Antibody Fv designs against tail assembly protein Gp24

The starting design was an antibody Fv modelled against tail assembly protein Gp24 of Mycobacterium phage L5. It sat across a helical surface and the acidic loop beside it, with the heavy chain making most of the contacts.

Target, possibly a single domain of the protein: MTNVFTIDAFREEVKKKYAPVLIGLSDDVTVELKPLLKLGQKAREAVVEVFKEFADIPDLEEDDDDELVDEYSLQVCDIIAKAFRLIATKPKKLIAALDEEPDPRIRAELYAAVLNTWKRETQLGEAAPSPS

Starting design: VH: QVQLVQSGAEVKKPGSSVKVSCKASGYNFNTSAINWVRQAPGQGLEYLGIILPLLDFANYNEKFKGRVTITADKSTSTAYMELSSLRSEDTAVYYCAREAVPAPRRKKNFDVWGQGTMVTVSS VL: DVVMTQSPLSLPVTLGQPASISCRSSQSVPEVNGNTQLYWFQQRPGQSPRRLIYQASNRDSGVPDRFSGSGSGTDFTLKISRVEAEDVGVYYCMQRESMDQTFGQGTKLEIK

Backbone model:
């Protein structure tokens, strides 16, 4: 068994780090989320500042009524939308597609699913920035 | 009812690490931040950091950056604070707190603190 | 770096008399949705801290109405209209900027 490493194989490994995360909105419509390595330092810092906003929204209690749960869900959507404006190439299309969901709770879950996919694919979830 | 229960007191040697646990119950652990605050004997409150379990995202007081690590385990509703390279100055009571952001329309707004964990660093 | 400065640091008070504690921030305290991010905590002897006042002027649940908070910008005040024996302890102001918190150095209230 011969261990031959090729420049093309190295090139493909390196290029994966720069690949966008692709989110399909419908049959023929996709939106790209910029990988972490294609965000400039200021954009990465802005994403961190957006994540800090979650510390400012009212906490959800187990006995909260439906209106409070809906308000929480909409605040989650609003904050994640700010992150999408920093990382997506077509944020208006992405947000409009997610906002087609009328139920605020399901909408927030969809927003979170897209964001969590981006975090996982760019390894942000494991090495999440800790600004201080 | 909302509770934060911390691990027991610890005696540590300089240069070692301590990991304090904070088990939450009575609320949705994933949607609330957990803060960590310490108090040296006879001294005031000093903020260490915070974790947002929903995002697995922590932020630290710059004074402790590099020595403190705050984590959360969603499956056990438990937050952890680990402080490394301990010195005698780190002798303190360590608190976790859910400082819930109030909602004016909610009838009850209050915070919840753990009982505190005494960490003593001595040779 | 934000510095929160409390005055006085020691406050002996006659039972039944009013008490006033000042908290000054080195920078304007943040607002979120029009709500000033300034908080007051009480720590009774041997106990964990407890929030009394949120967003400068609102009492937390179960806090007696003899406690009131006021102020804006950089200057804030906690008042106790008539001090009771159970009010003995240390009082802290704290500013929050999202995930950053800064406490004042504390004011020890004692009955003289």
């Amino acid at each position: 068994m011969t261990n031959v490493f090729t420049i093309d194989a190295f090139r493909e490994e390196v290029k994966k780090k720069y690949a966008p995360v692709l989110i399909g909105l419908s049959d023929d419509v996709t939106v790209e989320l910029k990988p972490l390595l294609k965000l400039g330092q200021k954009a990465r810092e802005a994403v961190v500042e957006v994540f800090k906003e979650f510390a400012d929204i009212p906490d959800l209690e187990e006995d909260d009524d439906d209106e409070l749960v809906d308000e929480y869900s909409l605040q989650v959507c609003d904050i994640i939308a700010k992150a999408f404006r920093l990382i997506a190439t077509k944020p208006k299309k992405l947000i409009a597609a997610l906002d087609e969901e009328p139920d605020p709770r399901i909408r927030a879950e969809l927003y979170a699913a897209v964001l969590n996919t981006w975090k996982r694919e760019t390894q942000l979830g494991e090495a999440a920035p800790s600004p201080s | 009812q909302v509770q934060l229960v911390q691990s027991g007191a610890e005696v540590k040697k300089p240069g070692s690490s301590v990991k304090v646990s904070c088990k939450a119950s009575g609320y949705n652990f994933n949607t609330s931040a957990i803060n960590w605050v310490r108090q040296a004997p006879g001294q005031g409150l000093e903020y260490l950091g915070i974790i947002l379990p929903l995002l697995d995202f922590a932020n630290y007081n710059e004074k402790f950056k590099g020595r403190v690590t705050i984590t959360a385990d969603k499956s056990t509703s438990t937050a952890y604070m680990e402080l490394s390279s301990l010195r005698s100055e780190d002798t303190a009571v360590y608190y976790c707190a859910r400082e819930a952001v109030p909602a004016p329309r909610r009838k009850k707004n209050f915070d919840v603190w753990g009982q505190g964990t005494m960490v003593t660093v001595s040779s | 770096d934000v510095v929160m400065t409390q005055s006085p640091l020691s406050l002996p008070v006659t039972l039944g008399q009013p008490a006033s504690i000042s908290c000054r921030s080195s920078q304007s305290v943040p607002e979120v949705n029009g709500n000033t991010q300034l908080y007051w905590f009480q720590q009774r002897p041997g106990q964990s801290p407890r929030r009394l006042i949120y967003q400068a002027s609102n009492r937390d649940s179960g806090v007696p109405d003899r406690f009131s908070g006021s102020g804006s910008g950089t200057d804030f005040t906690l008042k106790i209209s008539r001090v009771e024996a159970e009010d003995v302890g240390v009082y802290y102001c704290m500013q929050r900027e999202s995930m950053d918190q800064t406490f004042g150095q504390g004011t020890k209230l004692e009955i003289k």

Binder residues carry the prefix H: or L: for the heavy or light chain, and unprefixed residues belong to the target. Numbering runs sequentially along each chain and follows no antibody scheme. All structures were computed, and outcomes reflect predicted interface scores, not measured affinities.

In CDR-H2, H:Leu52, H:Leu55 and H:Phe57 covered a hydrophobic patch formed by Val48, Phe51, Phe54 and Ala55. CDR-H3 followed the acidic stretch, where H:Arg98 formed salt bridges with Asp59 and Glu61, H:Arg105 with Glu67 and Glu71, and H:Arg106 with Asp64. The light chain rested against Lys52 and Asp56. Each design below was made from, and compared with, the best one so far, called the reference.

Design 1. H:Ser32Lys + L:Met99Gln was predicted to be deleterious. In CDR-H1, serine had hydrogen-bonded to Asp59, whereas lysine reached the backbone of Asp59 and Leu60 and formed a salt bridge with Glu61. In CDR-L3, glutamine kept methionine's contact with Lys52 and added hydrogen bonds to the backbone of Phe51 and Lys52. However, H:Leu55 lost Phe51 and H:Phe57 lost Val48. The new polar contacts may not have repaid that hydrophobic loss, though neither change was tested alone.

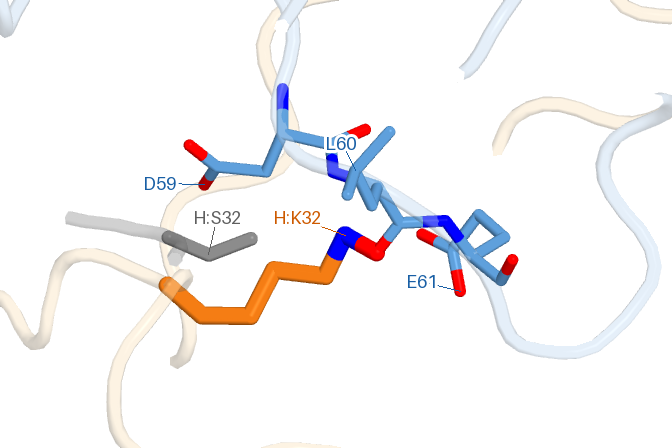
H:Ser32Lys, with the old side chain in gray, the new one in orange, and target residues Asp59, Leu60 and Glu61 in blue. These views use one predicted model apiece and draw its polar contacts as dashes; only those that persist from model to model count as bonds in the text.

Design 2. H:Tyr27Arg + L:Met99Glu was far inferior by the score. The CDR-H1 tyrosine had only grazed Glu62, and the methionine had lain against Lys52. The altered Fv could not be placed reliably on the target, so contacts cannot explain the result or divide the blame between the changes.

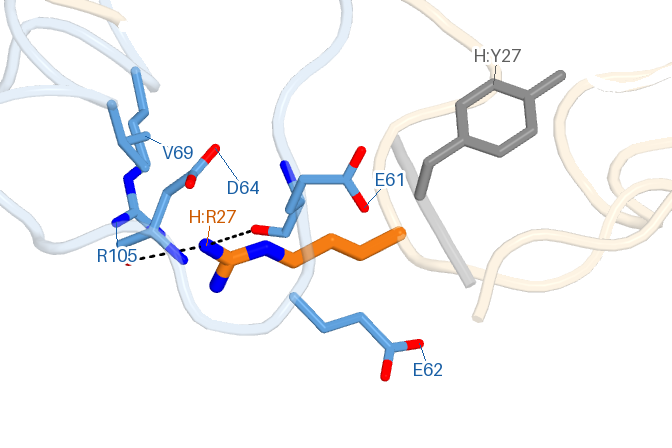
H:Tyr27Arg, with the old binder laid onto the new pose, and the target's Glu61, Glu62, Asp64, Val69 and Arg105.

Design 3. H:Arg98Asp was predicted to be strongly deleterious. This CDR-H3 arginine had paired with Asp59 and Glu61. Aspartate removed those salt bridges and put a negative charge close to Asp59, which also lost its hydrogen bond from H:Ser32. Exchanging attraction for repulsion beside an acidic loop was the likely cause.

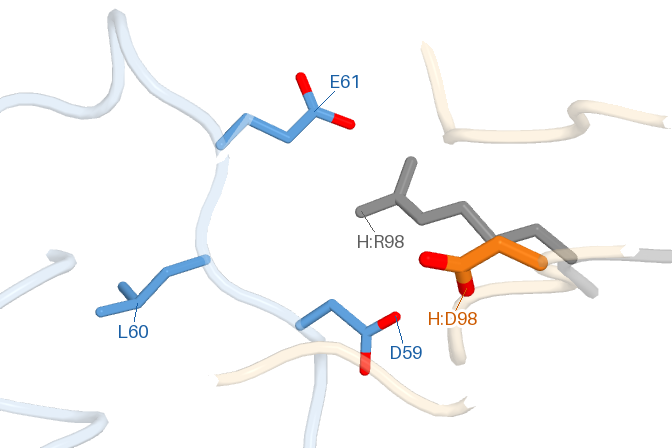
H:Arg98Asp with target residues Asp59, Leu60 and Glu61.

Design 4. H:Arg105Lys was predicted to be neutral, and the starting design remained the reference. Like arginine at this CDR-H3 position, lysine formed salt bridges with Glu67 and Glu71 and lay against Leu68. A positive charge on a long, flexible side chain appeared to be enough here.

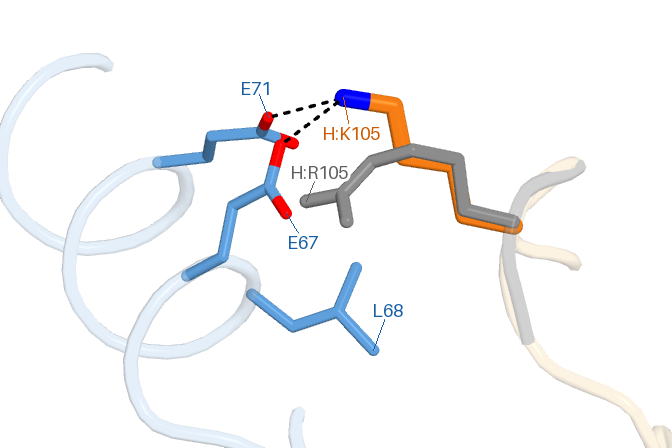
H:Arg105Lys with target residues Glu67, Leu68 and Glu71.

Design 5. H:Leu55Ile was slightly superior by the score and became the reference. Isoleucine kept leucine's packing against Phe51 and Phe54 and its backbone hydrogen bond to Lys119, and also reached Leu115. Next door, H:Leu54 gained contact with Val76 and a backbone hydrogen bond to Asn116, although H:Phe57 lost Val48. Branching closer to the backbone may have suited the shape of this hydrophobic patch a little better.

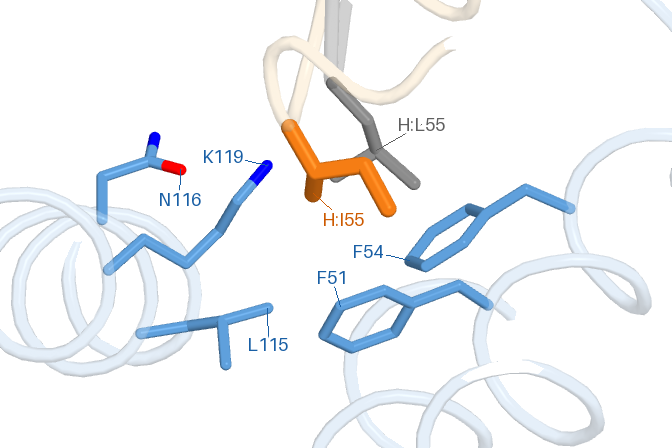
H:Leu55Ile with target residues Phe51, Phe54, Leu115, Asn116 and Lys119.

Design 6. H:Phe110Arg was predicted to be beneficial and was carried forward with H:Ile55. Neither side chain at this CDR-H3 position made a stable contact with the target. Elsewhere, L:Ser98 traded its packing on Lys52 and its hydrogen bond to Asp56 for a bond to the Lys52 backbone, and L:Met99 reached Ala55. These shifts did not clearly explain the gain. An effect on loop shape or a longer-range attraction to the acidic target was possible.

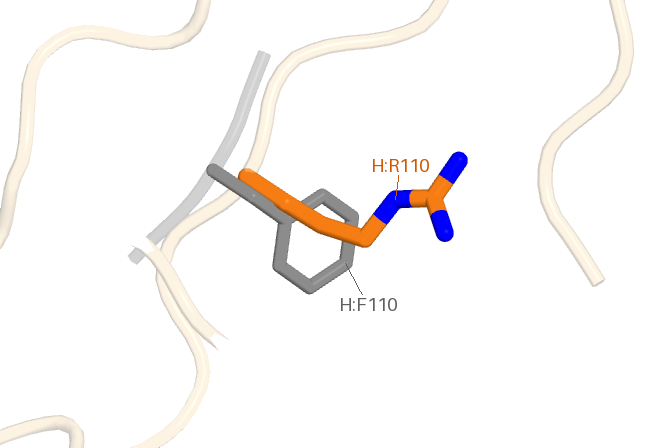
H:Phe110Arg, with no target residue near enough to be drawn.

Design 7. The reversion H:Ile55Leu was inferior by the score. Leucine still touched Phe51 and Phe54 but no longer reached Leu115, and H:Leu54 lost its backbone hydrogen bond to Asn116. This mirrored design 5, now with H:Arg110 present, and strengthened the inference that isoleucine seated CDR-H2 better.

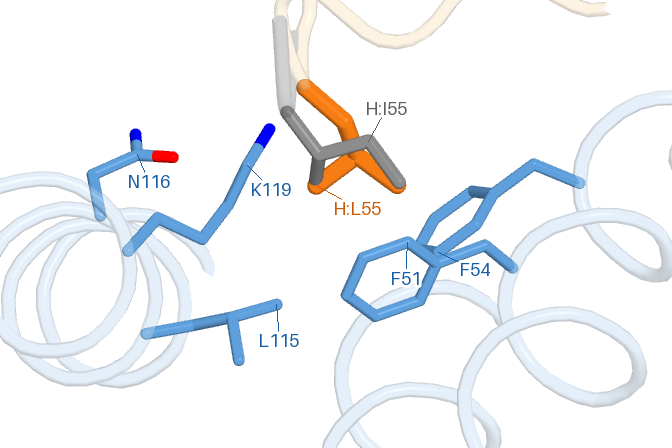
H:Ile55Leu with target residues Phe51, Phe54, Leu115, Asn116 and Lys119.

Design 8. For H:Arg98Lys the prediction was neutral, and arginine was retained. In the reference, arginine formed a salt bridge with Glu61 and a hydrogen bond to the Leu60 backbone. Lysine kept only the salt bridge. Taken with design 3, this suggested that the positive charge mattered more than arginine's additional hydrogen bonding.

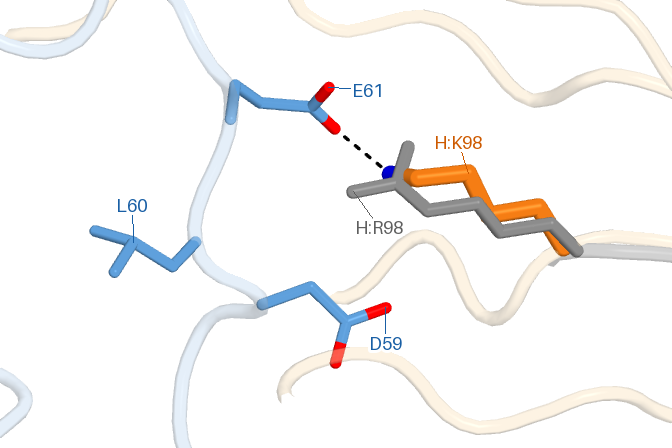
H:Arg98Lys with target residues Asp59, Leu60 and Glu61.

Design 9. L:Met99Trp was predicted to be deleterious. Tryptophan preserved methionine's contacts with Lys52 and Ala55, added Phe54, and hydrogen-bonded to the backbone of Phe51 and Lys52. Meanwhile H:Thr31 and H:Arg98 lost Leu60, and H:Ala100 lost Asp59. The bulky ring may have gained its local contacts at the expense of the heavy chain's fit on the acidic loop.

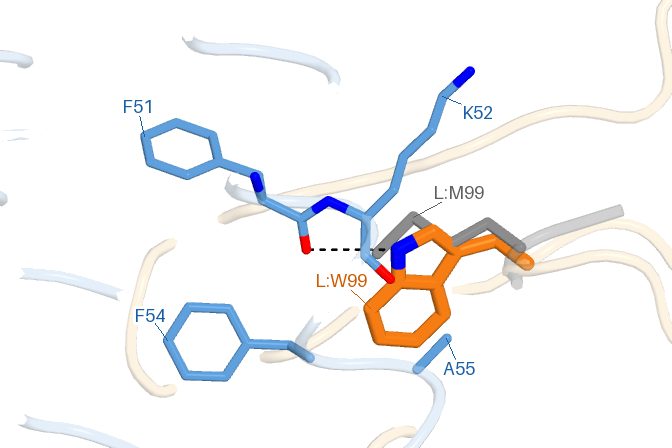
L:Met99Trp with target residues Phe51, Lys52, Phe54 and Ala55.

Design 10. H:Tyr27His came out about level with the reference and was not kept. Where tyrosine had brushed Glu62, histidine made a backbone hydrogen bond to it. H:Arg98 regained its salt bridge with Asp59, but H:Val101 lost its backbone bonding to that residue. These gains and losses may have cancelled.

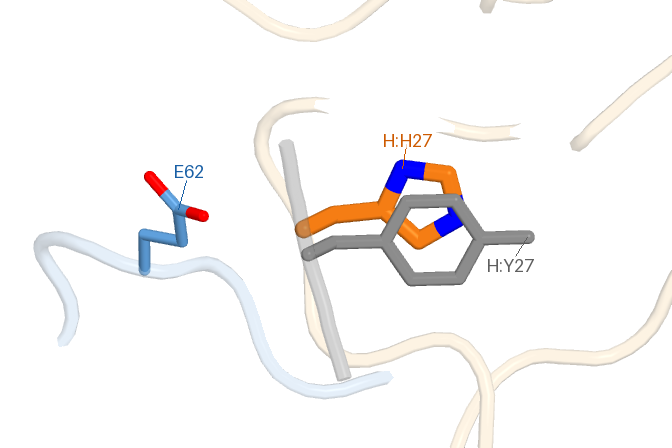
H:Tyr27His with target residue Glu62.

Design 11. H:Leu54Thr + H:Arg106Asp was far inferior by the score. The Fv adopted a different pose, in which threonine met Phe51 and Lys119 in place of leucine's partners, Val76 and Asn116. Arginine had bonded to the Asp59 backbone, lain against Glu61 and paired with Asp64, whereas aspartate merely skimmed Asp56. Charge reversal beside the acidic loop was a plausible cause, but its effect could not be separated from that of losing the hydrophobic leucine.

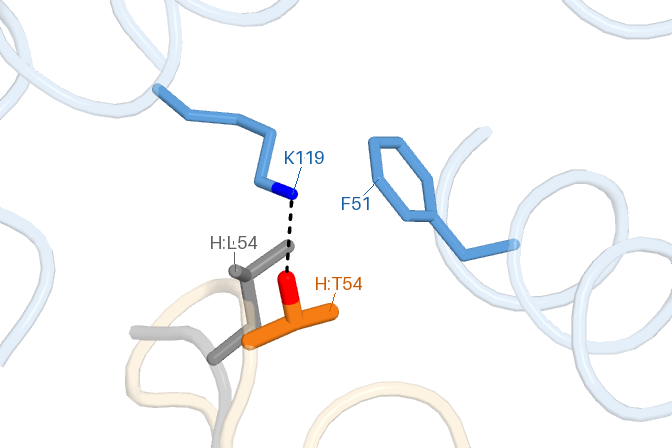
H:Leu54Thr, with the old binder laid onto the new pose, and target residues Phe51 and Lys119.

Design 12. H:Ala100His + H:Arg106Leu was predicted to be deleterious. Within CDR-H3, histidine kept alanine's packing on Asp59 and added hydrogen bonds to the Asp59 backbone and to Glu61. Leucine gave up arginine's hydrogen bond and its salt bridge with Asp64, making only glancing contacts in and around the loop. As in design 11, removing H:Arg106 may have been costly, but again a second change confounded the comparison.

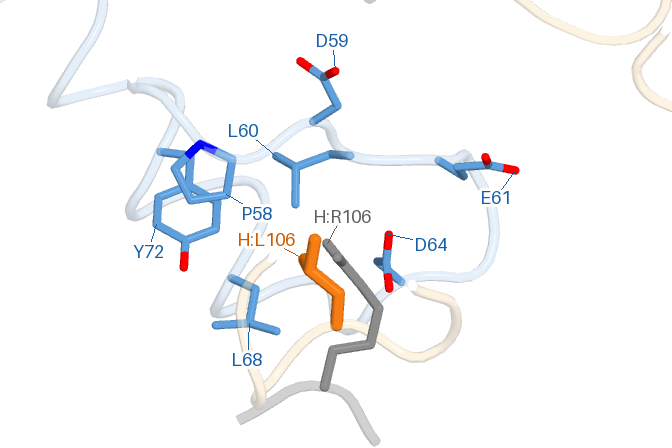
H:Arg106Leu with target residues Pro58, Asp59, Leu60, Glu61, Asp64, Leu68 and Tyr72.

Design 13. H:Asn109Thr + L:Ser98Lys was predicted to be slightly beneficial, and both changes entered the reference. In CDR-L3, serine had bonded to the Lys52 backbone, while lysine lay along Lys52 and formed a salt bridge with Glu49. In CDR-H3, threonine lightly touched Glu61, where asparagine had made no lasting contact. The new salt bridge was the more obvious contribution, perhaps partly offset by H:Val101 losing Ile57 and Pro58, but the gain could be assigned only to the pair.

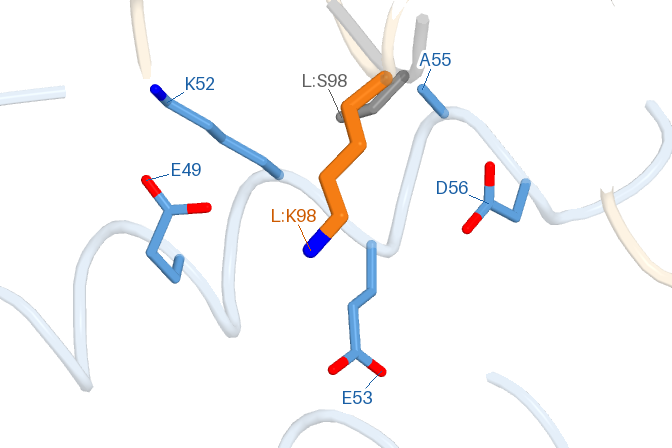
L:Ser98Lys with target residues Glu49, Lys52, Glu53, Ala55 and Asp56.

Design 14. H:Arg105Lys, made on this newer reference, was again predicted to be neutral and was not adopted. Arginine now paired only with Glu71, whereas lysine paired with Glu67 and Glu71 and touched Leu68. The added contacts brought no clear advantage, consistent with either basic residue serving here.

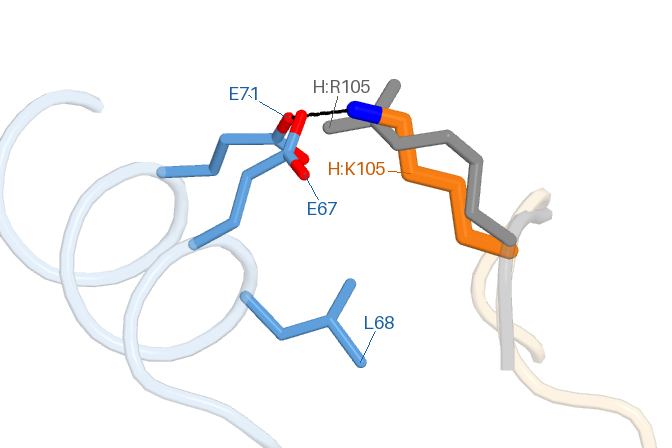
H:Arg105Lys alongside the target's Glu67, Leu68 and Glu71.

The best design overall was design 13, which carried H:Leu55Ile + H:Asn109Thr + H:Phe110Arg + L:Ser98Lys. It was far superior to the starting design by the score, and its interface was predicted with confidence.

Final design: VH: QVQLVQSGAEVKKPGSSVKVSCKASGYNFNTSAINWVRQAPGQGLEYLGIILPLIDFANYNEKFKGRVTITADKSTSTAYMELSSLRSEDTAVYYCAREAVPAPRRKKTRDVWGQGTMVTVSS VL: DVVMTQSPLSLPVTLGQPASISCRSSQSVPEVNGNTQLYWFQQRPGQSPRRLIYQASNRDSGVPDRFSGSGSGTDFTLKISRVEAEDVGVYYCMQREKMDQTFGQGTKLEIK

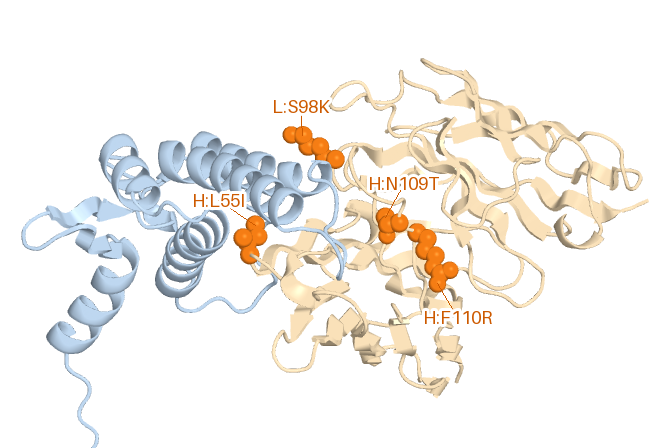
The whole final complex, with the target in pale blue, the binder in pale orange and the side chains that differ from the start as orange spheres.

On the target's helices, the predictions favored a hydrophobic CDR-H2. Isoleucine was preferred to leucine at H:55, against Phe51, Phe54 and Leu115, and was flanked by H:Leu54 on Val76 and H:Phe57 on Val48 and Phe51. Along the acidic stretch they favored a basic CDR-H3: arginine or lysine at H:98 for Glu61 and at H:105 for Glu71, and probably arginine at H:106 for Asp64. Arginine was also preferred to phenylalanine at H:110, despite having no steady partner. Lysine at L:98, facing Glu49, was modestly favored together with threonine at H:109.

The predictions argued against aspartate at H:98 and, less directly, against an acidic or hydrophobic residue at H:106. They also favored keeping methionine at L:99, since every design that replaced it was inferior, although only tryptophan was tested alone. Extra contacts at one position were a poor guide when the hydrophobic patch or the acidic loop lost contacts in exchange.